How does a protein grip a surface that offers so few large side chains? The site here is rimmed by loops rich in glycine and alanine, which present mostly backbone and methyl groups. Between them run strands carrying a mixture of greasy, aromatic and charged residues. The target is a DUF2190 family protein from an unclassified Ottowia, possibly just one domain of it, and the binder is a nanobody. Every structure and binding effect described here comes from computation, not experiment.

Target sequence: MSALIPTVAHRGARNAATIELLDDGPGQAAIHLYESAGGALLAVRKLKKPCGILNAAGQIALQQADEDDLIAAGGDAAHGELVSASGVSVGEGSVTDGAGSGVFKLVSGTTLIAGGVLRLVEPALLG

Starting nanobody: QVQLVESGGGLVQAGGSLRLSCAASGFSISTYDMAWYRQAPGKEREWVAAISRDGSDTKYADSVKGRFTISRDNAKNTVYLQMNSLKPEDTAVYYCYVYAGYDYWGQGTQVTVSA

Structure prediction before any mutation:
Amino acid sequence: MSALIPTVAHRGARNAATIELLDDGPGQAAIHLYESAGGALLAVRKLKKPCGILNAAGQIALQQADEDDLIAAGGDAAHGELVSASGVSVGEGSVTDGAGSGVFKLVSGTTLIAGGVLRLVEPALLG
Amino acid sequence: QVQLVESGGGLVQAGGSLRLSCAASGFSISTYDMAWYRQAPGKEREWVAAISRDGSDTKYADSVKGRFTISRDNAKNTVYLQMNSLKPEDTAVYYCYVYAGYDYWGQGTQVTVSA
């Protein structure tokens, strides 16, 4: 046993700080989607403000914005970046469909079509 | 305050070229992905090209591939769109775009391609 196992309260405290960081700014936090890290932007999935709510396990349940977002280009999303309400990068992770193990999971699969609808599988949990 | 200002539009004959510039202020483009969109009369705004923050990756709408080139000069805080082999269907107002907590759009620059 070499890893610290946080309590629910500790996980909640870390994740509350993440929500505050993401919501800090005049705009909305969002997830930017790419084919690969450092690639050209495919799409932006906007979040509400607050961008997430802590669940009973101390995880963030992300709150997706109601309006559809711009899908810039068709492509196969594989990488996502969390961007704060002021446009600051907060974190990144993999993208899969709902059957996969990605940090961000897309309802209609990872092949994005310009003008199409982009939604995360709910609940969209972080932490 | 974030501002994007497009320039370089104008009237050109089909087959001609134009180079659009997007000068950014209020932020450094070096940490942001940038894009060009266009809107023809009576149509919805459509994506044209995108460039990654370090310039290593570009993507283009099928209708402009091979004719348009997006580039950036982070030292000048400017994004470019080189448009070659222009066609009348390229006639539109061209907009520079960044997402930085908000959708930021420039005022647009008119491109008109005559037959």
């Amino acid at each position: 046993m070499s890893a610290l196992i946080p309590t629910v309260a500790h996980r909640g405290a870390r994740n509350a700080a993440t929500i505050e960081l993401l919501d800090d700014g005049p705009g909305q936090a969002a997830i930017h989607l790419y084919e690969s890290a450092g690639g050209a932007l495919l799409a932006v999935r906007k979040l509400k403000k607050p961008c997430g709510i802590l669940n009973a396990a101390g995880q963030i349940a992300l709150q997706q914005a109601d309006e559809d977002d711009l899908i810039a280009a068709g492509g196969d999303a594989a990488h996502g970046e969390l961007v704060s309400a002021s446009g600051v990068s907060v974190g990144e992770g993999s993208v899969t469909d709902g059957a996969g193990s990605g940090v961000f999971k897309l309802v209609s699969g990872t092949t994005l079509i310009a003008g199409g609808v982009l939604r995360l599988v709910e609940p969209a949990l972080l932490g | 305050q974030v501002q994007l200002v497009e320039s370089g539009g104008g009237l050109v004959q089909a087959g001609g070229s134009l180079r659009l510039s997007c000068a950014a202020s209020g932020f450094s483009i070096s940490t942001y992905d940038m894009a060009w969109y266009r809107q023809a009369p009576g149509k919805e705004r459509e994506w044209v090209a995108a460039i990654s923050r370090d310039g290593s990756d570009t993507k283009y709408a099928d209708s402009v591939k091979g004719r348009f080139t997006i580039s950036r000069d982070n030292a000048k805080n400017t994004v470019y769109l080189q448009m070659n082999s222009l066609k009348p269907e390229d006639t539109a107002v061209y907009y520079c775009y960044v997402y930085a907590g908000y959708d930021y759009w420039g005022q647009g620059t008119q491109v008109t391609v005559s037959a």

Numbering is sequential along each chain rather than by an antibody scheme. At the outset, the nanobody's CDR1 and CDR2 loops meet the region around target Tyr34, CDR3 lies across target His32, Val44 and Lys46, and the framework covers target Leu70, Ala72 and Ala73. All mutations are in the nanobody, and each variant is built on and compared with the template, the best design so far.

## Variant 1

What happens when two tyrosines are replaced, by Y32L in CDR1 and Y99W in CDR3?

Prediction: Affinity rises in the model, and this variant becomes the template. Trp99 gives up the tyrosine's hydrogen bond to the backbone of target Gln28, but packs against that residue, bonds to target His32 and still covers Ala30, Val44 and Lys46. Leu32 loses a hydrogen bond to target Gly87 and only grazes it. The broader indole may account for the gain, though the two mutations are not separated.

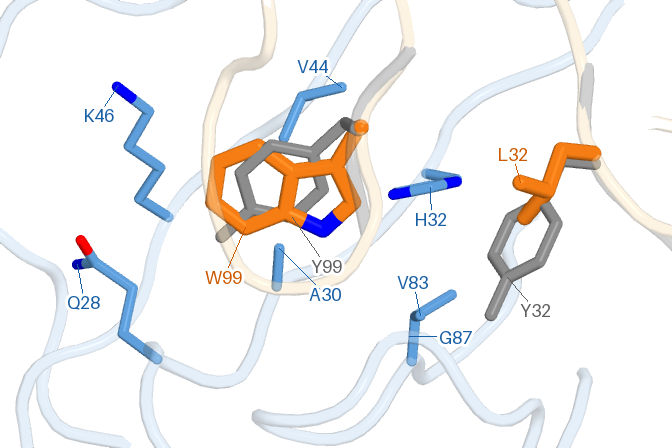
Y99W and Y32L near target Gln28, His32, Val44 and Gly87, with old side chains gray, new ones orange and target residues blue. Each close-up shows one of several predicted models, with close polar atoms joined by dashes; a bond that most other predictions lack is treated as absent in the text.

## Variant 2

Can an acid stand in for a CDR3 ring, as in Y102E?

Prediction: The variant is less likely to bind, by the model. Tyr102 lies against target Pro26 and Gly27 and hydrogen-bonds to the Pro26 backbone, whereas glutamate keeps only the Gly27 contact. Aromatic rings stack well on proline, which probably explains the loss.

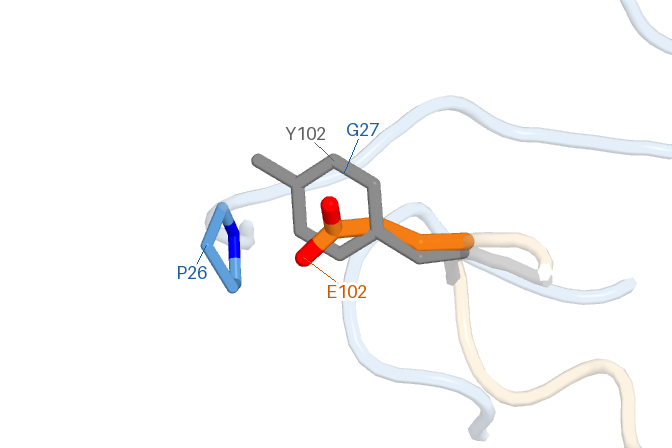
Y102E beside target Pro26 and Gly27.

## Variant 3

What about two small, neutral side chains in CDR3, Y102T and D103N?

Prediction: The pair is expected to hurt. Thr102 has no lasting contact with the target, and Asn103, lacking aspartate's charge, cannot keep the salt bridge to target Lys46. The binder's Trp99 also slips off target Gln28.

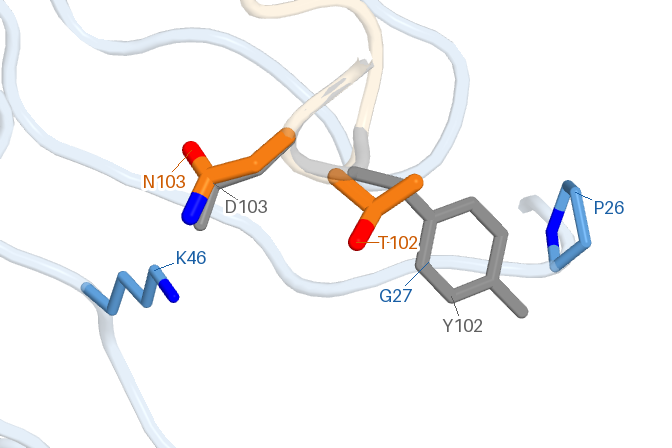
Y102T and D103N with target Pro26, Gly27 and Lys46.

## Variant 4

How does CDR2 respond to I51L and D54M?

Prediction: Computed affinity falls sharply. Both original residues only brush the target. Leu51 drifts from target Ala40, Met54 settles against target Gly38, and the binder's Lys59 trades packing on Ala40 for a hydrogen bond to the target's Gly74 backbone. These small shifts do not explain so large a drop.

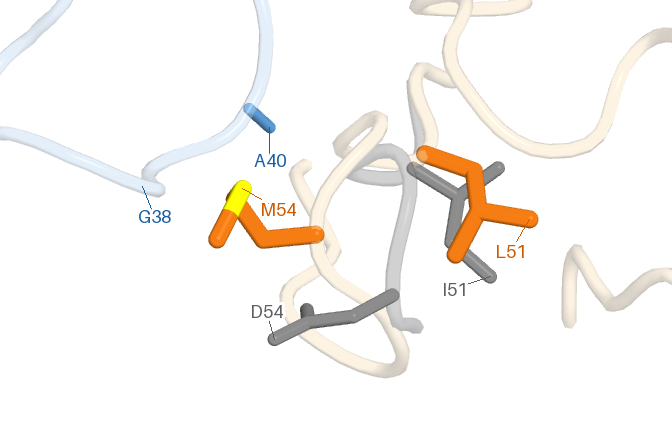
D54M and I51L near target Gly38 and Ala40.

## Variant 5

Suppose CDR1 takes D33H while W99Y restores the CDR3 tyrosine. What follows?

Prediction: This variant badly underperforms in silico. His33 keeps aspartate's contacts with target Tyr34 and Leu41, bonds to the target's Gly39 backbone and removes a negative charge near target Glu81. Tyr99 swaps the bond to target His32 for one to the Gln28 backbone. However, the binder's Arg53 loses its hydrogen bond to Tyr34, perhaps because the imidazole crowds it.

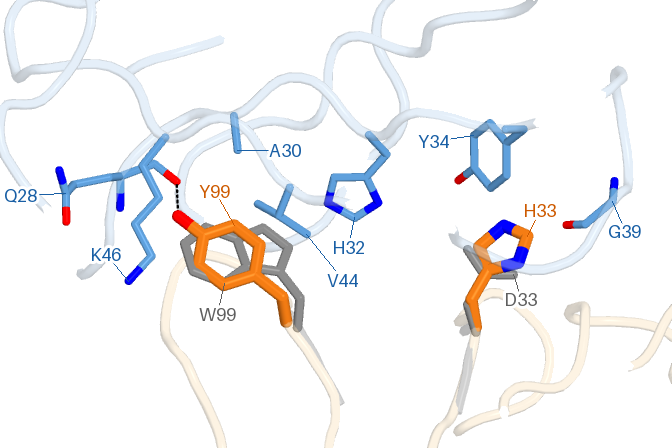
W99Y and D33H with target Gln28, His32, Tyr34 and Gly39.

## Variant 6

What does a larger, greasier residue do in CDR2, with S52L alone?

Prediction: Binding becomes far less likely, and the model cannot place the nanobody reliably. In the template, Ser52 sits against target Gly39. Glycine lets a partner come right up to the backbone, so there is probably no room for leucine.

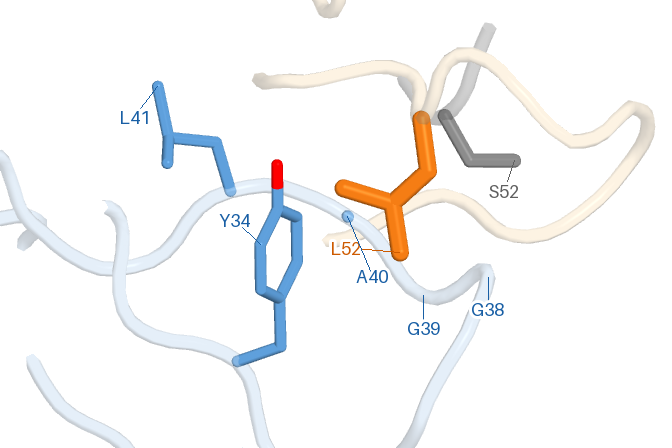
S52L laid onto the template's pose, with target Gly38, Gly39 and Ala40.

## Variant 7

How does CDR3 fare with the hydrophobic pair G101I and Y102M?

Prediction: Modelled affinity drops steeply, and no dependable complex emerges. The template's Gly101 makes a main-chain hydrogen bond with target Gln28. A branched side chain may obstruct that close approach, although losing the Tyr102 ring could also contribute.

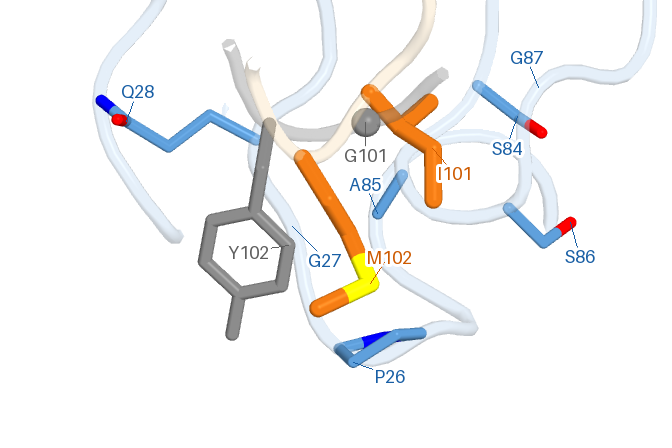
G101I and Y102M near target Pro26, Gly27 and Gln28.

## Variant 8

What comes of A50P, a proline at the start of CDR2?

Prediction: The mutation is expected to help, and it is carried forward. Ala50 barely reaches target Ala40 and Leu41, while proline packs against Ala40 and Ala73. The binder's Lys59 leaves Ala40 and bonds to the target's Gly74 backbone, and framework Tyr37 gains a bond to the backbone of target Ile71. The compact ring seems to fill a shallow, nonpolar gap. Lys59 shifts the same way in variant 4, so that change alone is an unlikely explanation.

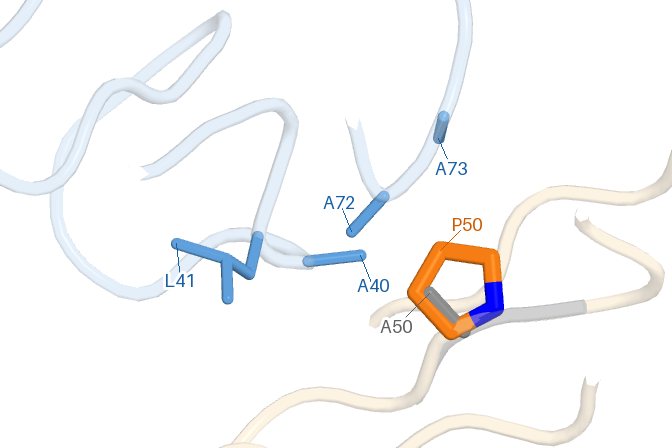
A50P among target Ala40, Leu41, Ala72 and Ala73.

## Variant 9

What is the effect of S52D in CDR2 together with Y102H in CDR3?

Prediction: The variant is much less likely to bind, by the model, and its position on the target is uncertain. Aspartate would bring bulk and charge to the spot where serine meets target Gly39. Histidine offers target Pro26 a smaller ring than tyrosine does. Either or both could be responsible.

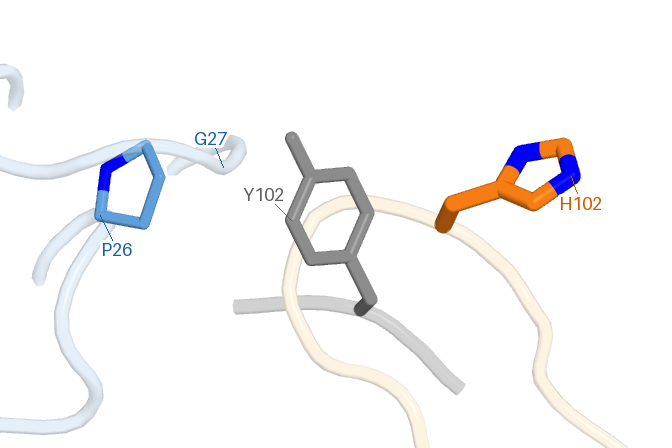
Y102H beside target Pro26 and Gly27.

## Variant 10

What if D33H is paired with I29L, both in CDR1?

Prediction: The computed result is a large fall in affinity. Leu29 gains contact with target Gly87, and His33 keeps the contacts with target Tyr34 and Leu41. Yet the binder's Trp99 leaves target Gln28, and Arg53 again loses its bond to Tyr34. That repeated loss casts suspicion on His33, though it is never tested alone.

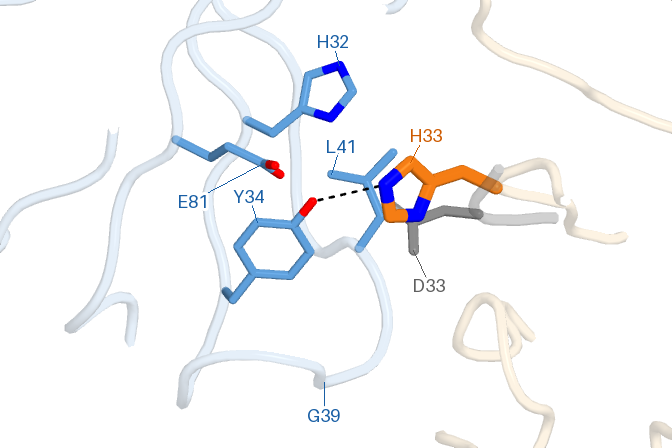
D33H with target Tyr34, Leu41 and Glu81.

## Variant 11

And if W99Y is combined with D57N in CDR2?

Prediction: Expected affinity is about the same, and the template stays. Asn57 bonds to the backbone of target Gly38 in place of Ala40, while the binder's Ser52 loses contact with target Gly39. Tyr99 bonds to the target's Gln28 backbone but no longer covers His32. The exchanges seem to balance, which suggests that tyrosine is not the main problem in variant 5.

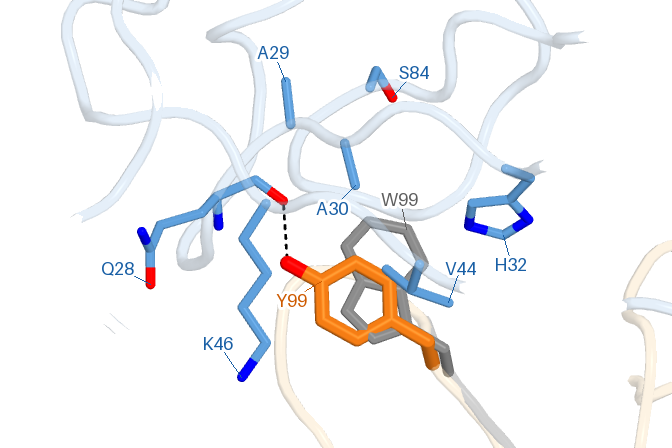
W99Y with target Gln28, Ala30, His32, Val44 and Lys46.

## Variant 12

How do Y102T and D103L work together in CDR3?

Prediction: They underperform the template in silico. Thr102 only skims target Gly27, and Leu103 abandons the salt bridge to target Lys46. The binder's Tyr97 and Trp105 come off target Leu70, and Trp99 comes off Gln28, as though the whole loop has loosened.

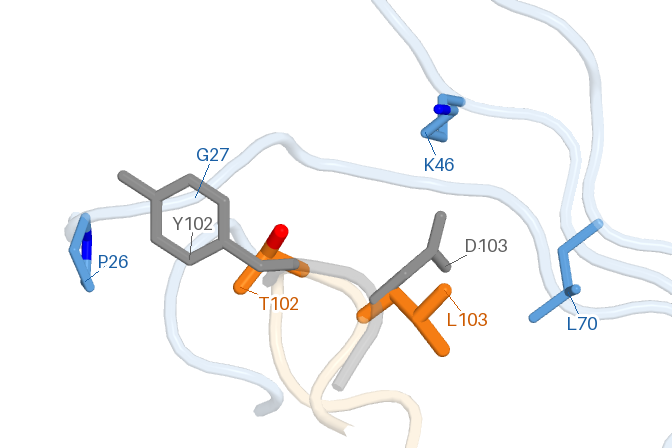
Y102T and D103L with target Pro26, Gly27, Lys46 and Leu70.

## Variant 13

What do two new charges bring, S52K in CDR2 and Y102D in CDR3?

Prediction: They are expected to hurt severely, and the model finds no convincing arrangement. Lysine is probably too long for the space beside target Gly39, and aspartate has no ring to lay on target Pro26. All three larger residues tried at position 52 accompany this kind of result.

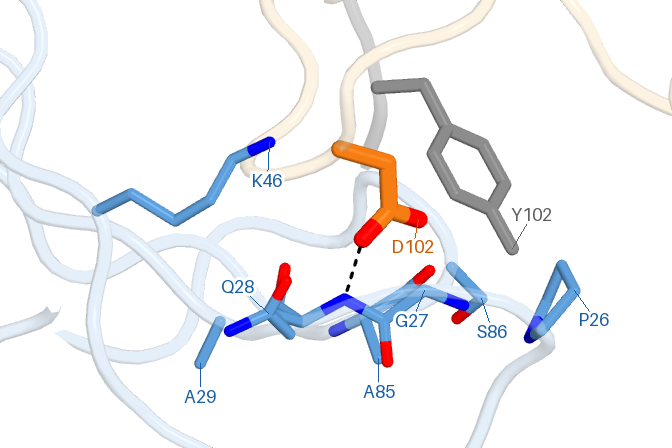
Y102D near target Pro26 and Gly27.

## Variant 14

What happens when two contact residues shrink, with D33S in CDR1 and W99N in CDR3?

Prediction: This variant outperforms in silico and becomes the template. Ser33 gives up target Tyr34 but stays against Leu41 and bonds to its backbone. Asn99 covers less surface than tryptophan, keeping only target His32 and Val44, and hydrogen-bonds to His32. Well-placed polar groups may matter more than bulk here, and serine also removes an acid from the vicinity of target Glu81. Neither mutation can be credited alone.

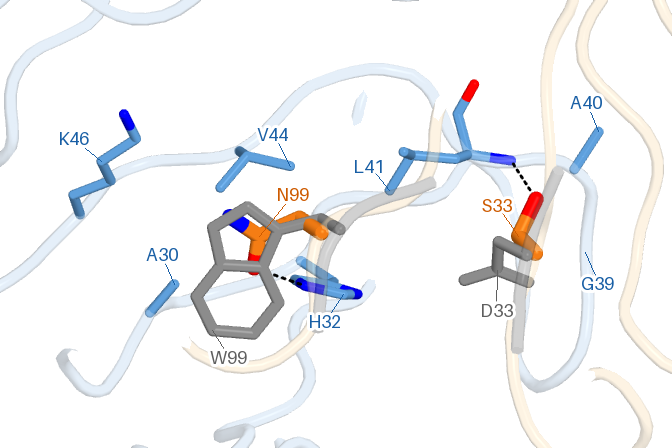
W99N and D33S with target His32, Leu41 and Val44.

## Variant 15

How does the design take I51N in CDR2 with G101F in CDR3?

Prediction: Affinity plunges in the model, leaving no trustworthy pose. Phenylalanine adds a large ring where glycine meets the backbone of target Gln28. Ile51 hardly touches the target, but this position usually faces the nanobody's core, so asparagine might also unsettle CDR2.

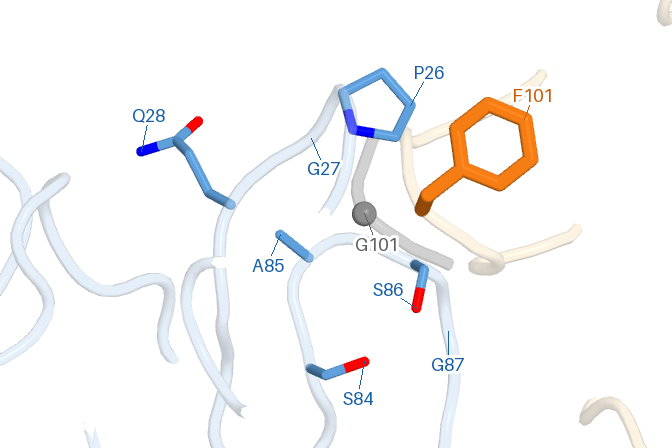
G101F near target Gln28, Ser84 and Gly87.

## Variant 16

What follows from D57F in CDR2 and A100T in CDR3?

Prediction: The model makes binding far less likely. Phe57 rests on target Gly38 and Gly39 but forfeits the hydrogen bond to the Ala40 backbone. Thr100 gains a main-chain bond with target Gly87, which alanine only grazes. Since Asn57, with a backbone bond of its own, appears tolerated, this position may need a polar group. The contacts do not fully explain the size of the loss.

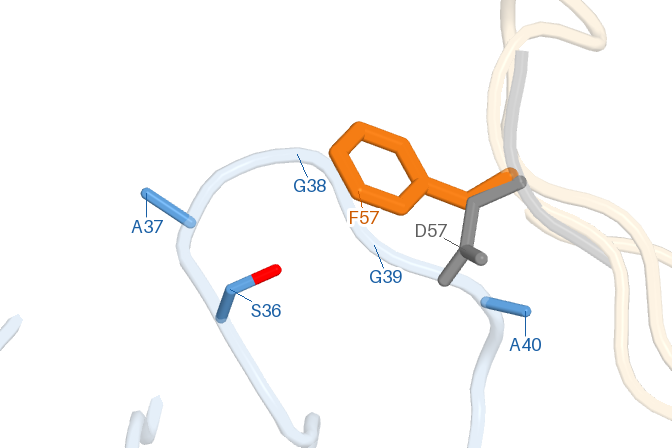
D57F beside target Gly38, Gly39 and Ala40.

## Variant 17

Can glutamine do the work of arginine in CDR2, with R53Q alone?

Prediction: Computed affinity falls a long way, and the binding mode becomes uncertain. Arg53 forms both a salt bridge with target Glu81 and a hydrogen bond with target Tyr34. Glutamine is shorter and uncharged, so it cannot make the first and may not reach the second.

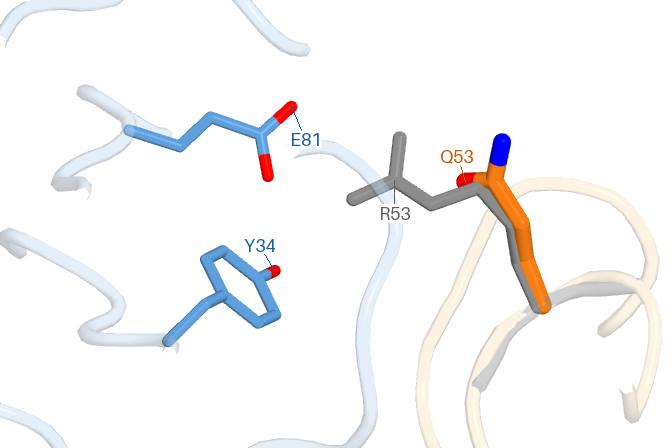
R53Q laid onto the template's pose, with target Tyr34 and Glu81.

## Variant 18

What do G101R and Y102L do to CDR3?

Prediction: The pair falls far short of the template in silico, with no well-defined complex. The mutations put the backbone bond to target Gln28 at risk and remove the ring from target Pro26. Every replacement of Gly101 gives this outcome, which suggests a lack of space, although each comes with a second mutation.

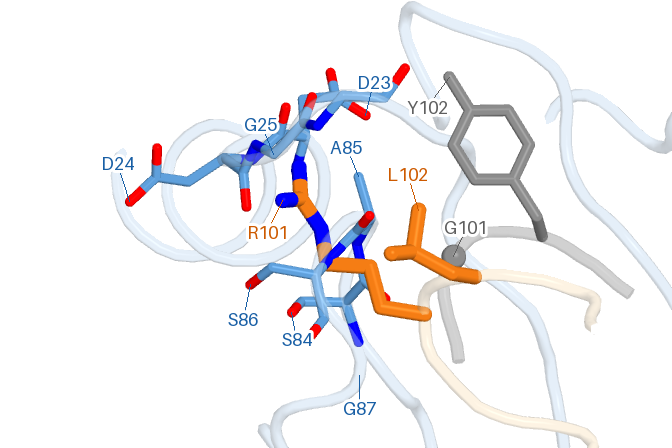
G101R and Y102L laid onto the template's pose, near target Pro26, Ser84 and Gly87.

## What the target asks of a binder

The best design is variant 14, which differs from the start by Y32L, D33S, A50P and Y99N. It is predicted to bind far better than the starting nanobody, and its interface is modelled with confidence.

Final sequence: QVQLVESGGGLVQAGGSLRLSCAASGFSISTLSMAWYRQAPGKEREWVAPISRDGSDTKYADSVKGRFTISRDNAKNTVYLQMNSLKPEDTAVYYCYVNAGYDYWGQGTQVTVSA

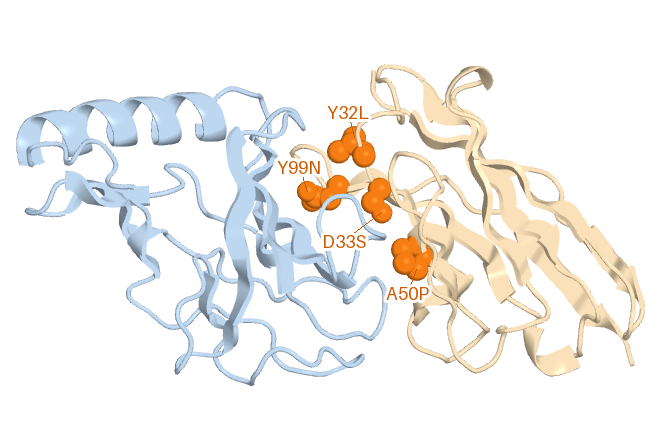
The whole final complex, with the target pale blue, the binder pale orange and side chains that differ from the start as orange spheres.

The predictions favor charges that have partners: binder Arg53 with target Glu81, supported by a single mutation, and Asp103 with target Lys46, tested only in pairs. Binder Lys59 also meets target Glu35, and framework Tyr37, Trp47 and Trp105 cover the target's Leu70 to Ala73 loop, but these positions are never varied.

Against the target's glycine-rich loops, the model prefers a close fit: serine at binder position 52, glycine at 101, a compact proline at 50, and a short hydrogen-bonding residue at 57. Tyrosine remains the best choice tried at 102, facing target Pro26. Position 99 accepts several side chains, with the best result coming from asparagine there together with serine at 33.

The predictions argue against enlarging positions 52 or 101, neutralizing Arg53, stripping the ring from 102, or placing histidine at 33. On this surface, they favor small, accurately placed groups around a few charged and aromatic anchors.